The nanobody covers a patch of a helix-turn-helix domain protein from Eubacteriales that is built from several helices and the short loops between them. Small and greasy side chains share this surface with exposed backbone and a few charges. All structures and binding changes described here come from a computer model's assessment of predicted interfaces, and none has been measured.

Target sequence: MKIKQDKRRFDFHDIGLAIKRAREASGMTQEQLAYIVDRAPRTIMYNENDGQHPSLNTFYQMVTMFDISVDQYFYPSKNKGTIP

Starting nanobody: QVQLVESGGGLVQAGDSLRLSCAASGRTSGITLAGWFRQALGKEREFVAVINWRLGTTYYTDSVKGRFTISRDNAKNTVYLQMNSLKPEDTAVYYCARSGYSGSDYSPGGEPESYWGQGTQVTVSS

Predicted starting complex, target first:
Amino acid sequence: MKIKQDKRRFDFHDIGLAIKRAREASGMTQEQLAYIVDRAPRTIMYNENDGQHPSLNTFYQMVTMFDISVDQYFYPSKNKGTIP
Amino acid sequence: QVQLVESGGGLVQAGDSLRLSCAASGRTSGITLAGWFRQALGKEREFVAVINWRLGTTYYTDSVKGRFTISRDNAKNTVYLQMNSLKPEDTAVYYCARSGYSGSDYSPGGEPESYWGQGTQVTVSS
Repeated sequence: MKIKQDKRRFDFHDIGLAIKRAREASGMTQEQLAYIVDRAPRTIMYNENDGQHPSLNTFYQMVTMFDISVDQYFYPSKNKGTIP
Repeated sequence: QVQLVESGGGLVQAGDSLRLSCAASGRTSGITLAGWFRQALGKEREFVAVINWRLGTTYYTDSVKGRFTISRDNAKNTVYLQMNSLKPEDTAVYYCARSGYSGSDYSPGGEPESYWGQGTQVTVSS
């Protein structure tokens, strides 16, 4: 019997952009956000611009800091019908 | 639209305390990040402190940690910065700011709101 692996990858580009926009609106630089979450500024740049996945703890820190709900990013097909 | 009005700045001596206030008028629901930035003469504006309004979580730049405290008063829609043990290096114009995704719209196409006050001067003499 062969068990199929789940090969899905989470696409971080959309939530990374939401984080970037929230940070810019706050007036903080990537360097300042990186300091707060104890990461290199280049790591924040990759998360925001290139969809690179943060660690779970860094992800938690950023979305809770900016009050970003993650539900629509995990279940995008259910939410698409309400947006033209 | 949100308008922010700072108060509480002034001229003080090293070691003194000041409390800055930033009162918001207008609709602020969903605009949950509030904070203070400062700009000294000839320098770039720098982050001082921010608070997530909903969770109460606070963040500080290193140079003010242990001396400054950010807080909020929901009834007055006001954020405060309590500044203790002031140093000449704290001399700057202090700006309050508020930002966030109003109404929980945080899709990639949505833009967060951002509001700034006019600033209040804090001068600390030795």

Residues are numbered sequentially along each chain, without an antibody numbering scheme. At the start, the nanobody's CDR3 lies along the target helix bearing A18, R21 and A25 and reaches S69 and Y73. CDR1 and CDR2 meet the target's T64 to D67, while the framework covers its G27, M28, Q32, Y35 and I36. Each variant is compared with its parent, the best design up to that point.

The first variant combines N to G at position 52 in CDR2 with S to R at position 107 in CDR3, and is predicted to be very harmful. The model cannot place it reliably on the target. The parent's N52 hydrogen-bonds to the backbone of the target's T64 and M65, whereas S107 has no stable contact. Losing the amide is the more obvious suspect, although the arginine may contribute.

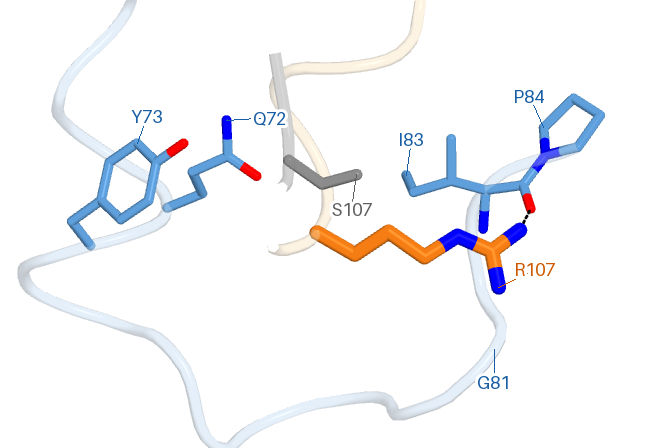
S to R at position 107 near the target's Q72 and Y73, with the old side chain gray, the new one orange and target residues blue. Here and below, any dashes link polar atoms that lie close in one sampled model; only those that persist from model to model count as bonds in the text.

Y to R at position 106 and G to R at position 109, both in CDR3, are together predicted to be helpful. The tyrosine rested on the target's S69. Its replacement forms a salt bridge with the target's D67 and a backbone-to-backbone hydrogen bond with S69, and the nanobody's P108 gains packing against the target's A18 and I68. R109 finds no lasting partner, so the new charge pair is the likelier source of the gain. This variant becomes the parent.

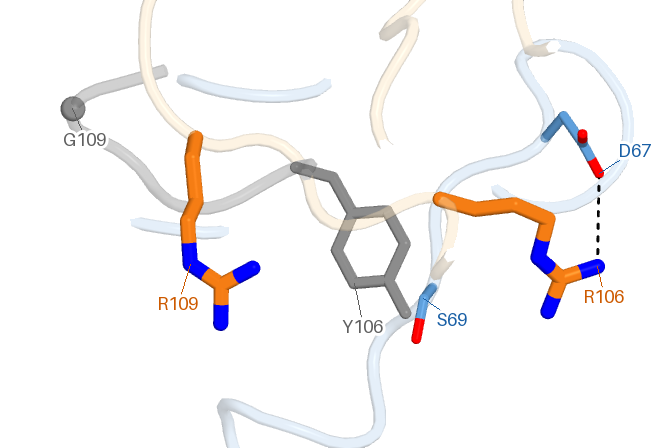
Y to R at position 106 and G to R at position 109, with the target's D67 and S69 and the old binder overlaid on the new pose.

R to Y at position 54 in CDR2, paired with E to V at position 113 in CDR3, is predicted to be severely harmful, leaving no dependable pose. The nanobody's E113 only grazes the target's A25, but its R54 makes a salt bridge to the target's D67 that neutral tyrosine cannot reproduce.

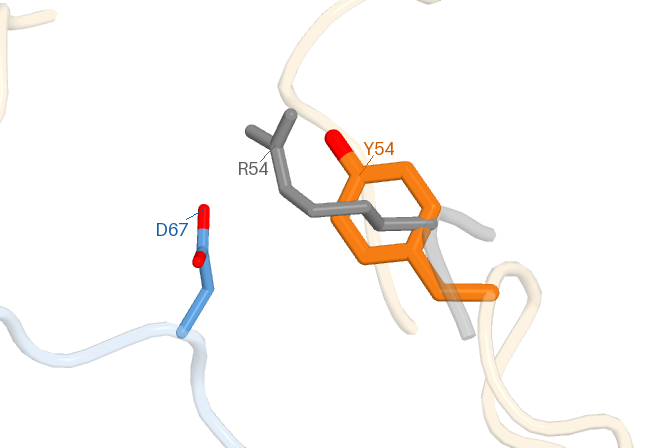
R to Y at position 54 beside the target's D67.

R to I at position 54 with S to F at position 99 in CDR3 is also predicted to be very harmful. Isoleucine removes the same salt bridge, while phenylalanine puts a ring where a small serine sits against the target's A25. Either could explain why no convincing complex emerges.

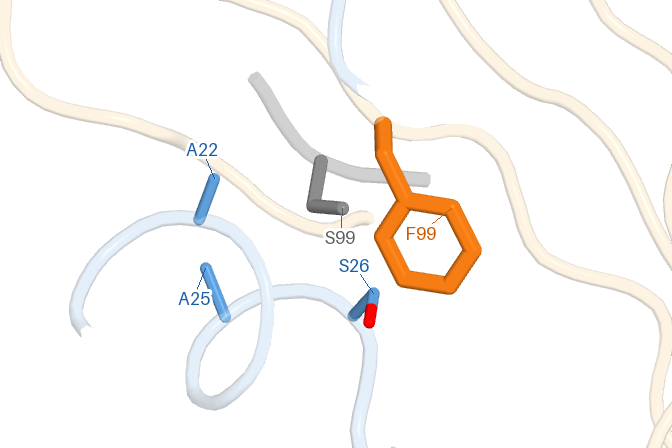
S to F at position 99 by the target's A22, A25 and S26.

The prediction for N to W at position 52 with P to E at position 112 in CDR3 is strongly harmful, and the pose becomes uncertain. Tryptophan replaces a compact hydrogen-bonding group with a bulky ring. Glutamate might seem suited to the target's R21, but the proline it replaces packs against both R21 and A25, where a nonpolar surface may matter more.

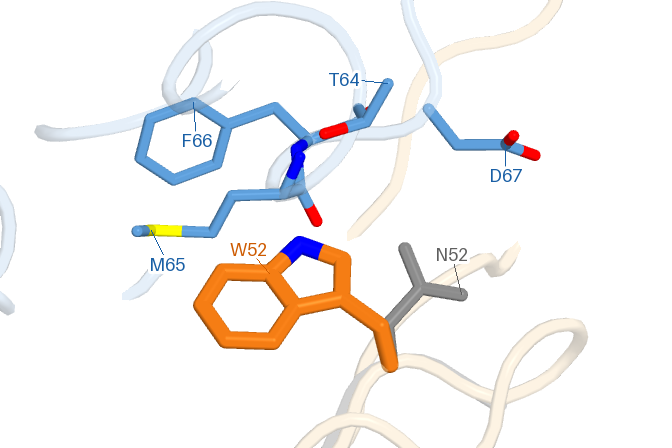
N to W at position 52 near the target's T64 to D67, with the variant laid onto the parent's pose.

S to K at position 99 and P to I at position 108, both in CDR3, are predicted to do great harm. Lysine brings length and charge to the serine's spot against the target's A25. Isoleucine removes a rigid ring that lies on the target's A18, I68 and Y73. With no trustworthy structure, the two effects cannot be separated.

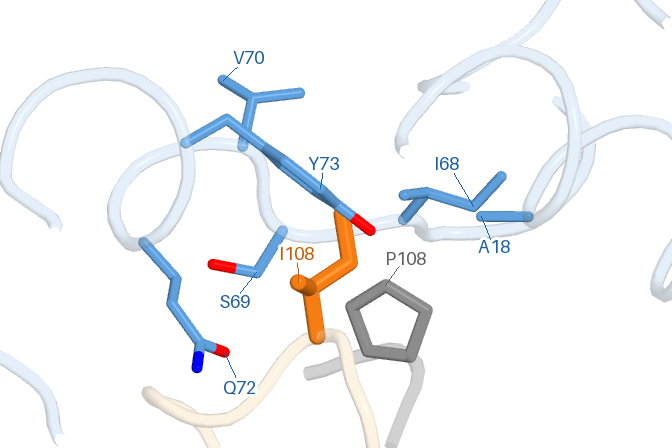
P to I at position 108 among the target's A18, I68 and Y73.

L to Q at position 55 in CDR2 with R to H at position 106 is predicted to be harmless, bringing no real change. Glutamine only brushes the target's T64, where leucine packed. Histidine gives up the salt bridge but still lies against the target's D67 and keeps the backbone bond to S69. The nanobody's T32 loses contact with D67 as its N52 gains a hydrogen bond there, perhaps compensating. The salt bridge from position 106 thus appears dispensable, and the parent is retained.

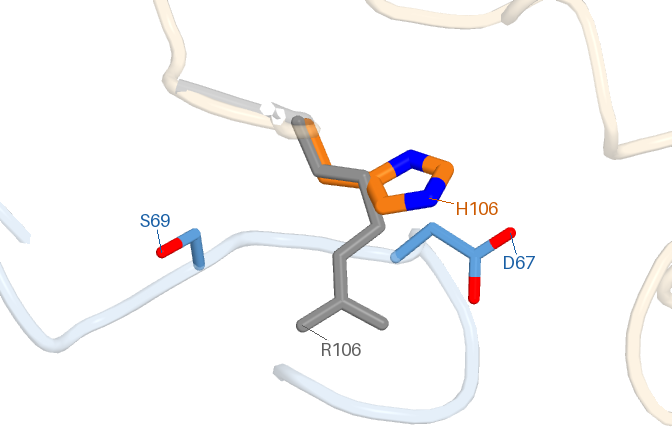
R to H at position 106 beside the target's D67 and S69.

L to V at position 33 in CDR1 with E to M at position 113 is predicted to be highly harmful and yields no credible pose. The leucine packs against the target's F66, which the shorter valine may fail to reach. The glutamate makes little contact, though a role in shaping CDR3 cannot be excluded.

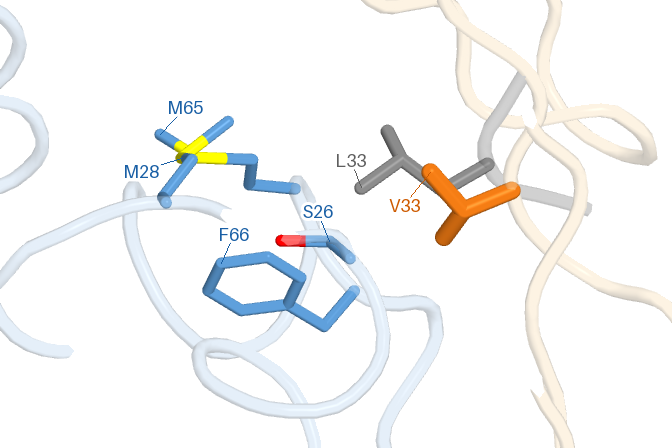
L to V at position 33 near the target's M65 and F66.

Great harm is predicted for R to W at position 54 with Y to K at position 101 in CDR3. Besides its salt bridge from position 54, the nanobody gives up a tyrosine that touches the target's A18 and I68 and hydrogen-bonds to the A18 backbone. Lysine probably suits that nonpolar spot poorly, but the model offers no reliable arrangement to inspect.

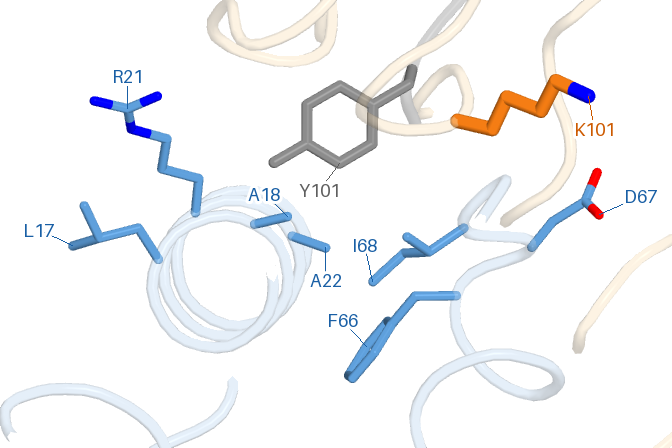
Y to K at position 101 near the target's A18, R21 and I68.

L to M at position 55 and Y to F at position 59, both in CDR2, are predicted to be harmless, performing about as well as the parent. Methionine keeps the contact with the target's T64, and phenylalanine still covers its I36 and M65. The tyrosine's hydroxyl therefore seems unnecessary. Neither mutation is carried forward.

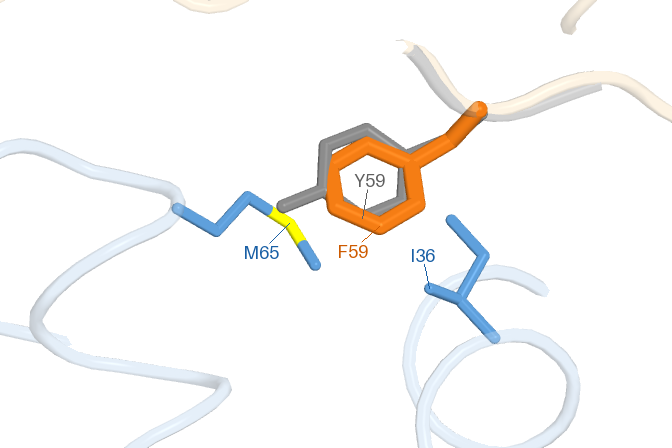
Y to F at position 59 against the target's I36 and M65.

S to F at position 29 in CDR1 with P to V at position 112 is predicted to be helpful. Neither residue at position 29 holds a steady contact, and valine covers the target's R21 and A25 as proline did. The differences lie elsewhere: the nanobody's T32 gains the target's F66, its L33 gains M65, and its N52 bonds to D67, while its Y101 leaves A18 and I68. This suggests the loops settle differently, though the contacts do not show which mutation is responsible. Both pass into the new parent.

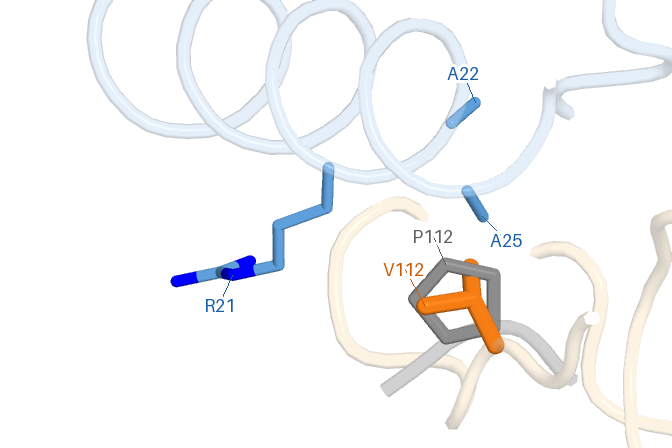
P to V at position 112 against the target's R21 and A25.

Y to V at position 59 with R to N at position 106 is predicted to be very harmful, with no well-defined complex. Valine is probably too short to span the target's I36 and M65. Asparagine forfeits a salt bridge to the target's D67, but so did the tolerated histidine, which points tentatively to the missing ring at position 59.

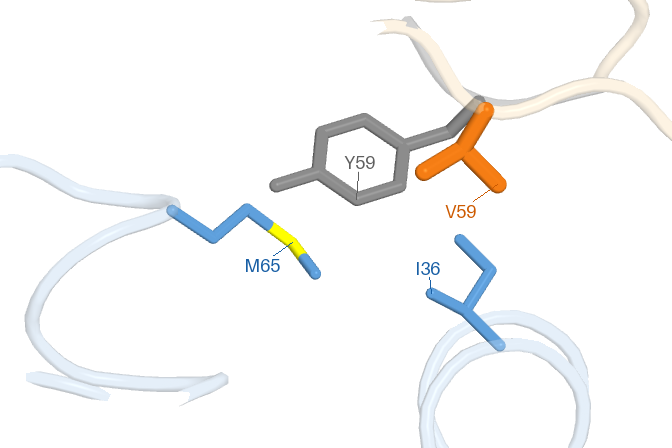
Y to V at position 59 near the target's I36 and M65, with the variant laid onto the parent's pose.

For L to Y at position 33 with Y to F at position 59, the predicted effect is severely harmful, and the model settles on no pose. Since phenylalanine at 59 was tolerated in an earlier parent, suspicion falls on position 33. Tyrosine may be too large and polar for the space leucine fills against the target's M65 and F66.

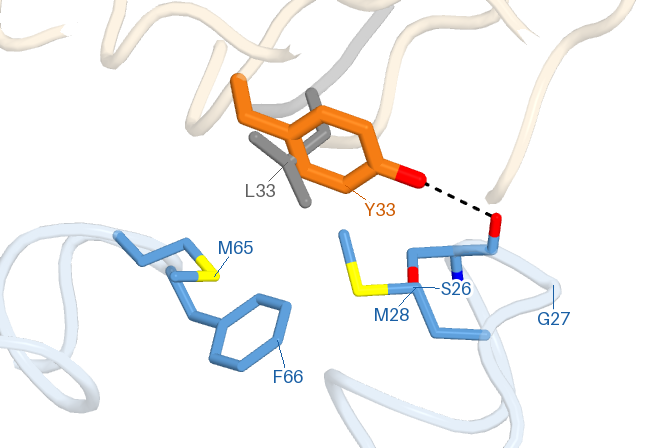
L to Y at position 33 near the target's M28, M65 and F66.

N to M at position 52 with S to G at position 107 is predicted to be harmful. Methionine touches the target's T64 and M65 but cannot make the asparagine's hydrogen bonds to their backbone or to D67. The nanobody's T32, L33 and F47 also lose packing, although its S114 gains a bond to the target's A25. Position 107 skims the target's S69 and Q72 either way, so the lost polar bonds are the likelier cause.

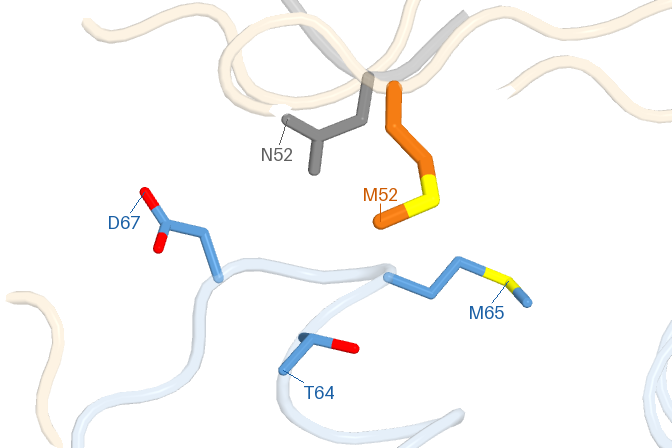
N to M at position 52 beside the target's T64, M65 and D67.

S to I at position 99 with R to I at position 109 is predicted to be strongly harmful. Both isoleucines find contacts: the one at 99 adds the target's A22, and the one at 109 trades a salt bridge that arginine by now makes with the target's D14 for packing on L17, A18 and Y73 and a backbone bond to R21. However, the nanobody's T32, L33 and F37 lose their respective contacts with the target's F66, M65 and M28. Extra bulk in CDR3 may lever the rest of the interface away.

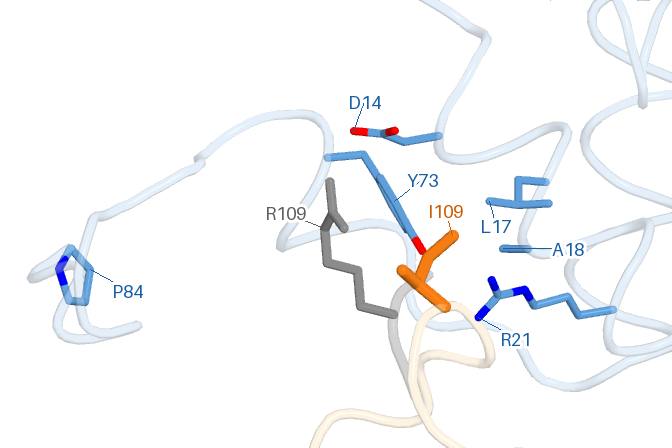
R to I at position 109 among the target's D14, L17, A18, R21 and Y73.

P to D at position 108 with G to A at position 110, in CDR3, is predicted to be helpful. Proline lay on the target's D14, I15, I68 and Y73. Aspartate packs against D14, L17, A18 and Y73, hydrogen-bonds to Y73, and uses its backbone to bond with R21 and Y73. Alanine adds a backbone bond to the target's R21 where glycine had no steady contact, and the nanobody's S114 bonds to the A25 backbone. These gains apparently outweigh placing aspartate near the like-charged D14 and losing the salt bridge from position 109. The pair joins the parent.

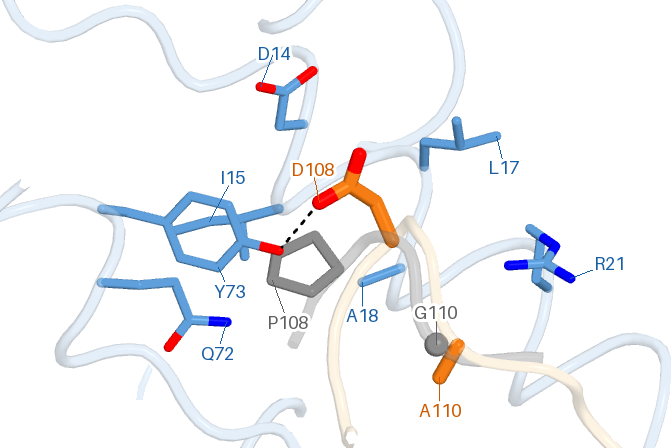
P to D at position 108 and G to A at position 110, with the target's D14, L17, A18, R21 and Y73.

T to L at position 32 in CDR1 with Y to L at position 59 is predicted to be very harmful. Threonine touches the target's F66 and hydrogen-bonds to its D67, a bond leucine cannot supply. Position 59 again loses its ring over the target's I36 and M65. The pose is too uncertain to apportion the damage.

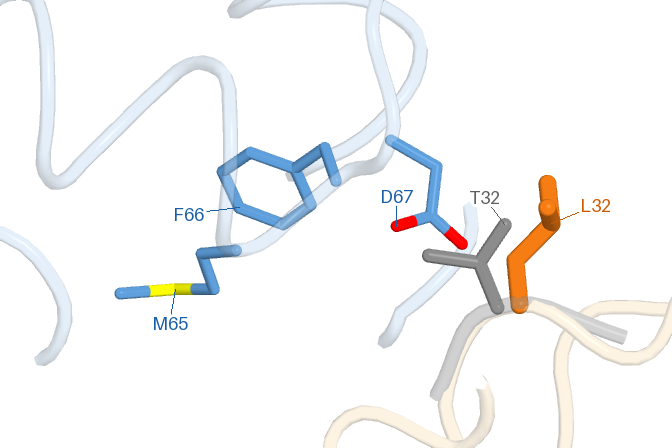
T to L at position 32 near the target's F66 and D67, with the variant laid onto the parent's pose.

S to F at position 99 and S to Y at position 114, both in CDR3, are predicted to be highly harmful and leave the placement unresolved. Both serines sit against the target's A25, and S114 bonds to its backbone. Aromatic rings probably crowd this close approach.

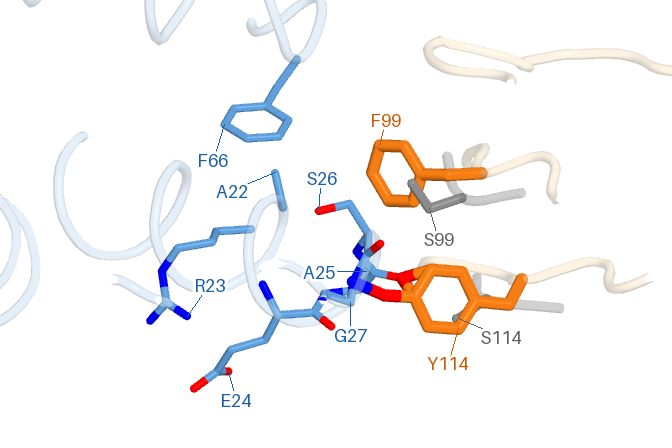
S to F at position 99 and S to Y at position 114 along the target's A22 to G27.

N to F at position 52 with R to Y at position 54 is predicted to be severely harmful, again without a reliable complex. CDR2 loses both its hydrogen bonds to the target's T64, M65 and D67 and its salt bridge to D67, and the rings presumably offer little in return.

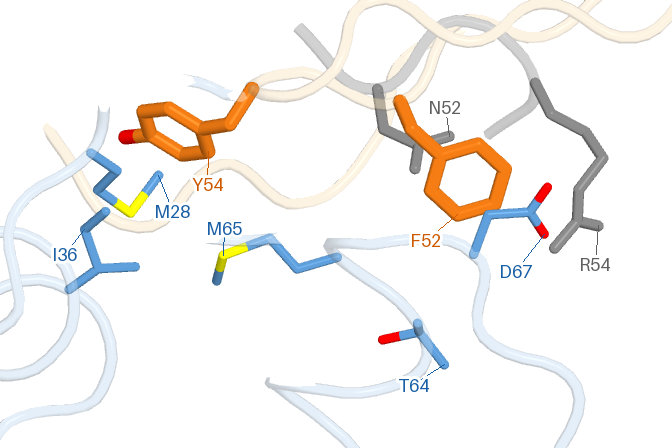
N to F at position 52 and R to Y at position 54 near the target's T64, M65 and D67.

The best design carries F29, R106, D108, R109, A110 and V112. It is predicted to bind far better than the starting nanobody, and its modelled interface is confident.

Final nanobody: QVQLVESGGGLVQAGDSLRLSCAASGRTFGITLAGWFRQALGKEREFVAVINWRLGTTYYTDSVKGRFTISRDNAKNTVYLQMNSLKPEDTAVYYCARSGYSGSDRSDRAEVESYWGQGTQVTVSS

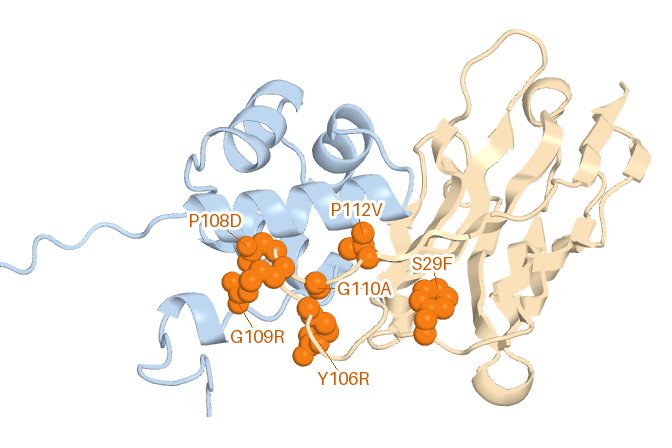
The final complex, with the target pale blue, the nanobody pale orange and side chains that differ from the start as orange spheres.

Because mutations came in pairs, the preferences at single positions remain inferences. Around the target's T64 to D67, the predictions favor precise polar partners: asparagine at nanobody position 52, arginine at 54 and threonine at 32. Over the target's M65, F66 and I36, they favor leucine at 33 and an aromatic ring at 59, while the untested framework residues F37 and F47 cover the target's M28. Positions 55 and 106 allow some variation, with arginine or histidine at 106 keeping the backbone bond to the target's S69.

Along the target helix bearing R21 and A25, the predictions favor small serines at nanobody positions 99 and 114, a compact nonpolar residue at 112, and aspartate at 108 with alanine at 110, which hydrogen-bond to the target's Y73 and R21. They disfavor enlarging position 99, resizing the leucine at 33, shrinking the ring at 59, and exchanging the polar groups at 52 and 54 for hydrophobic bulk.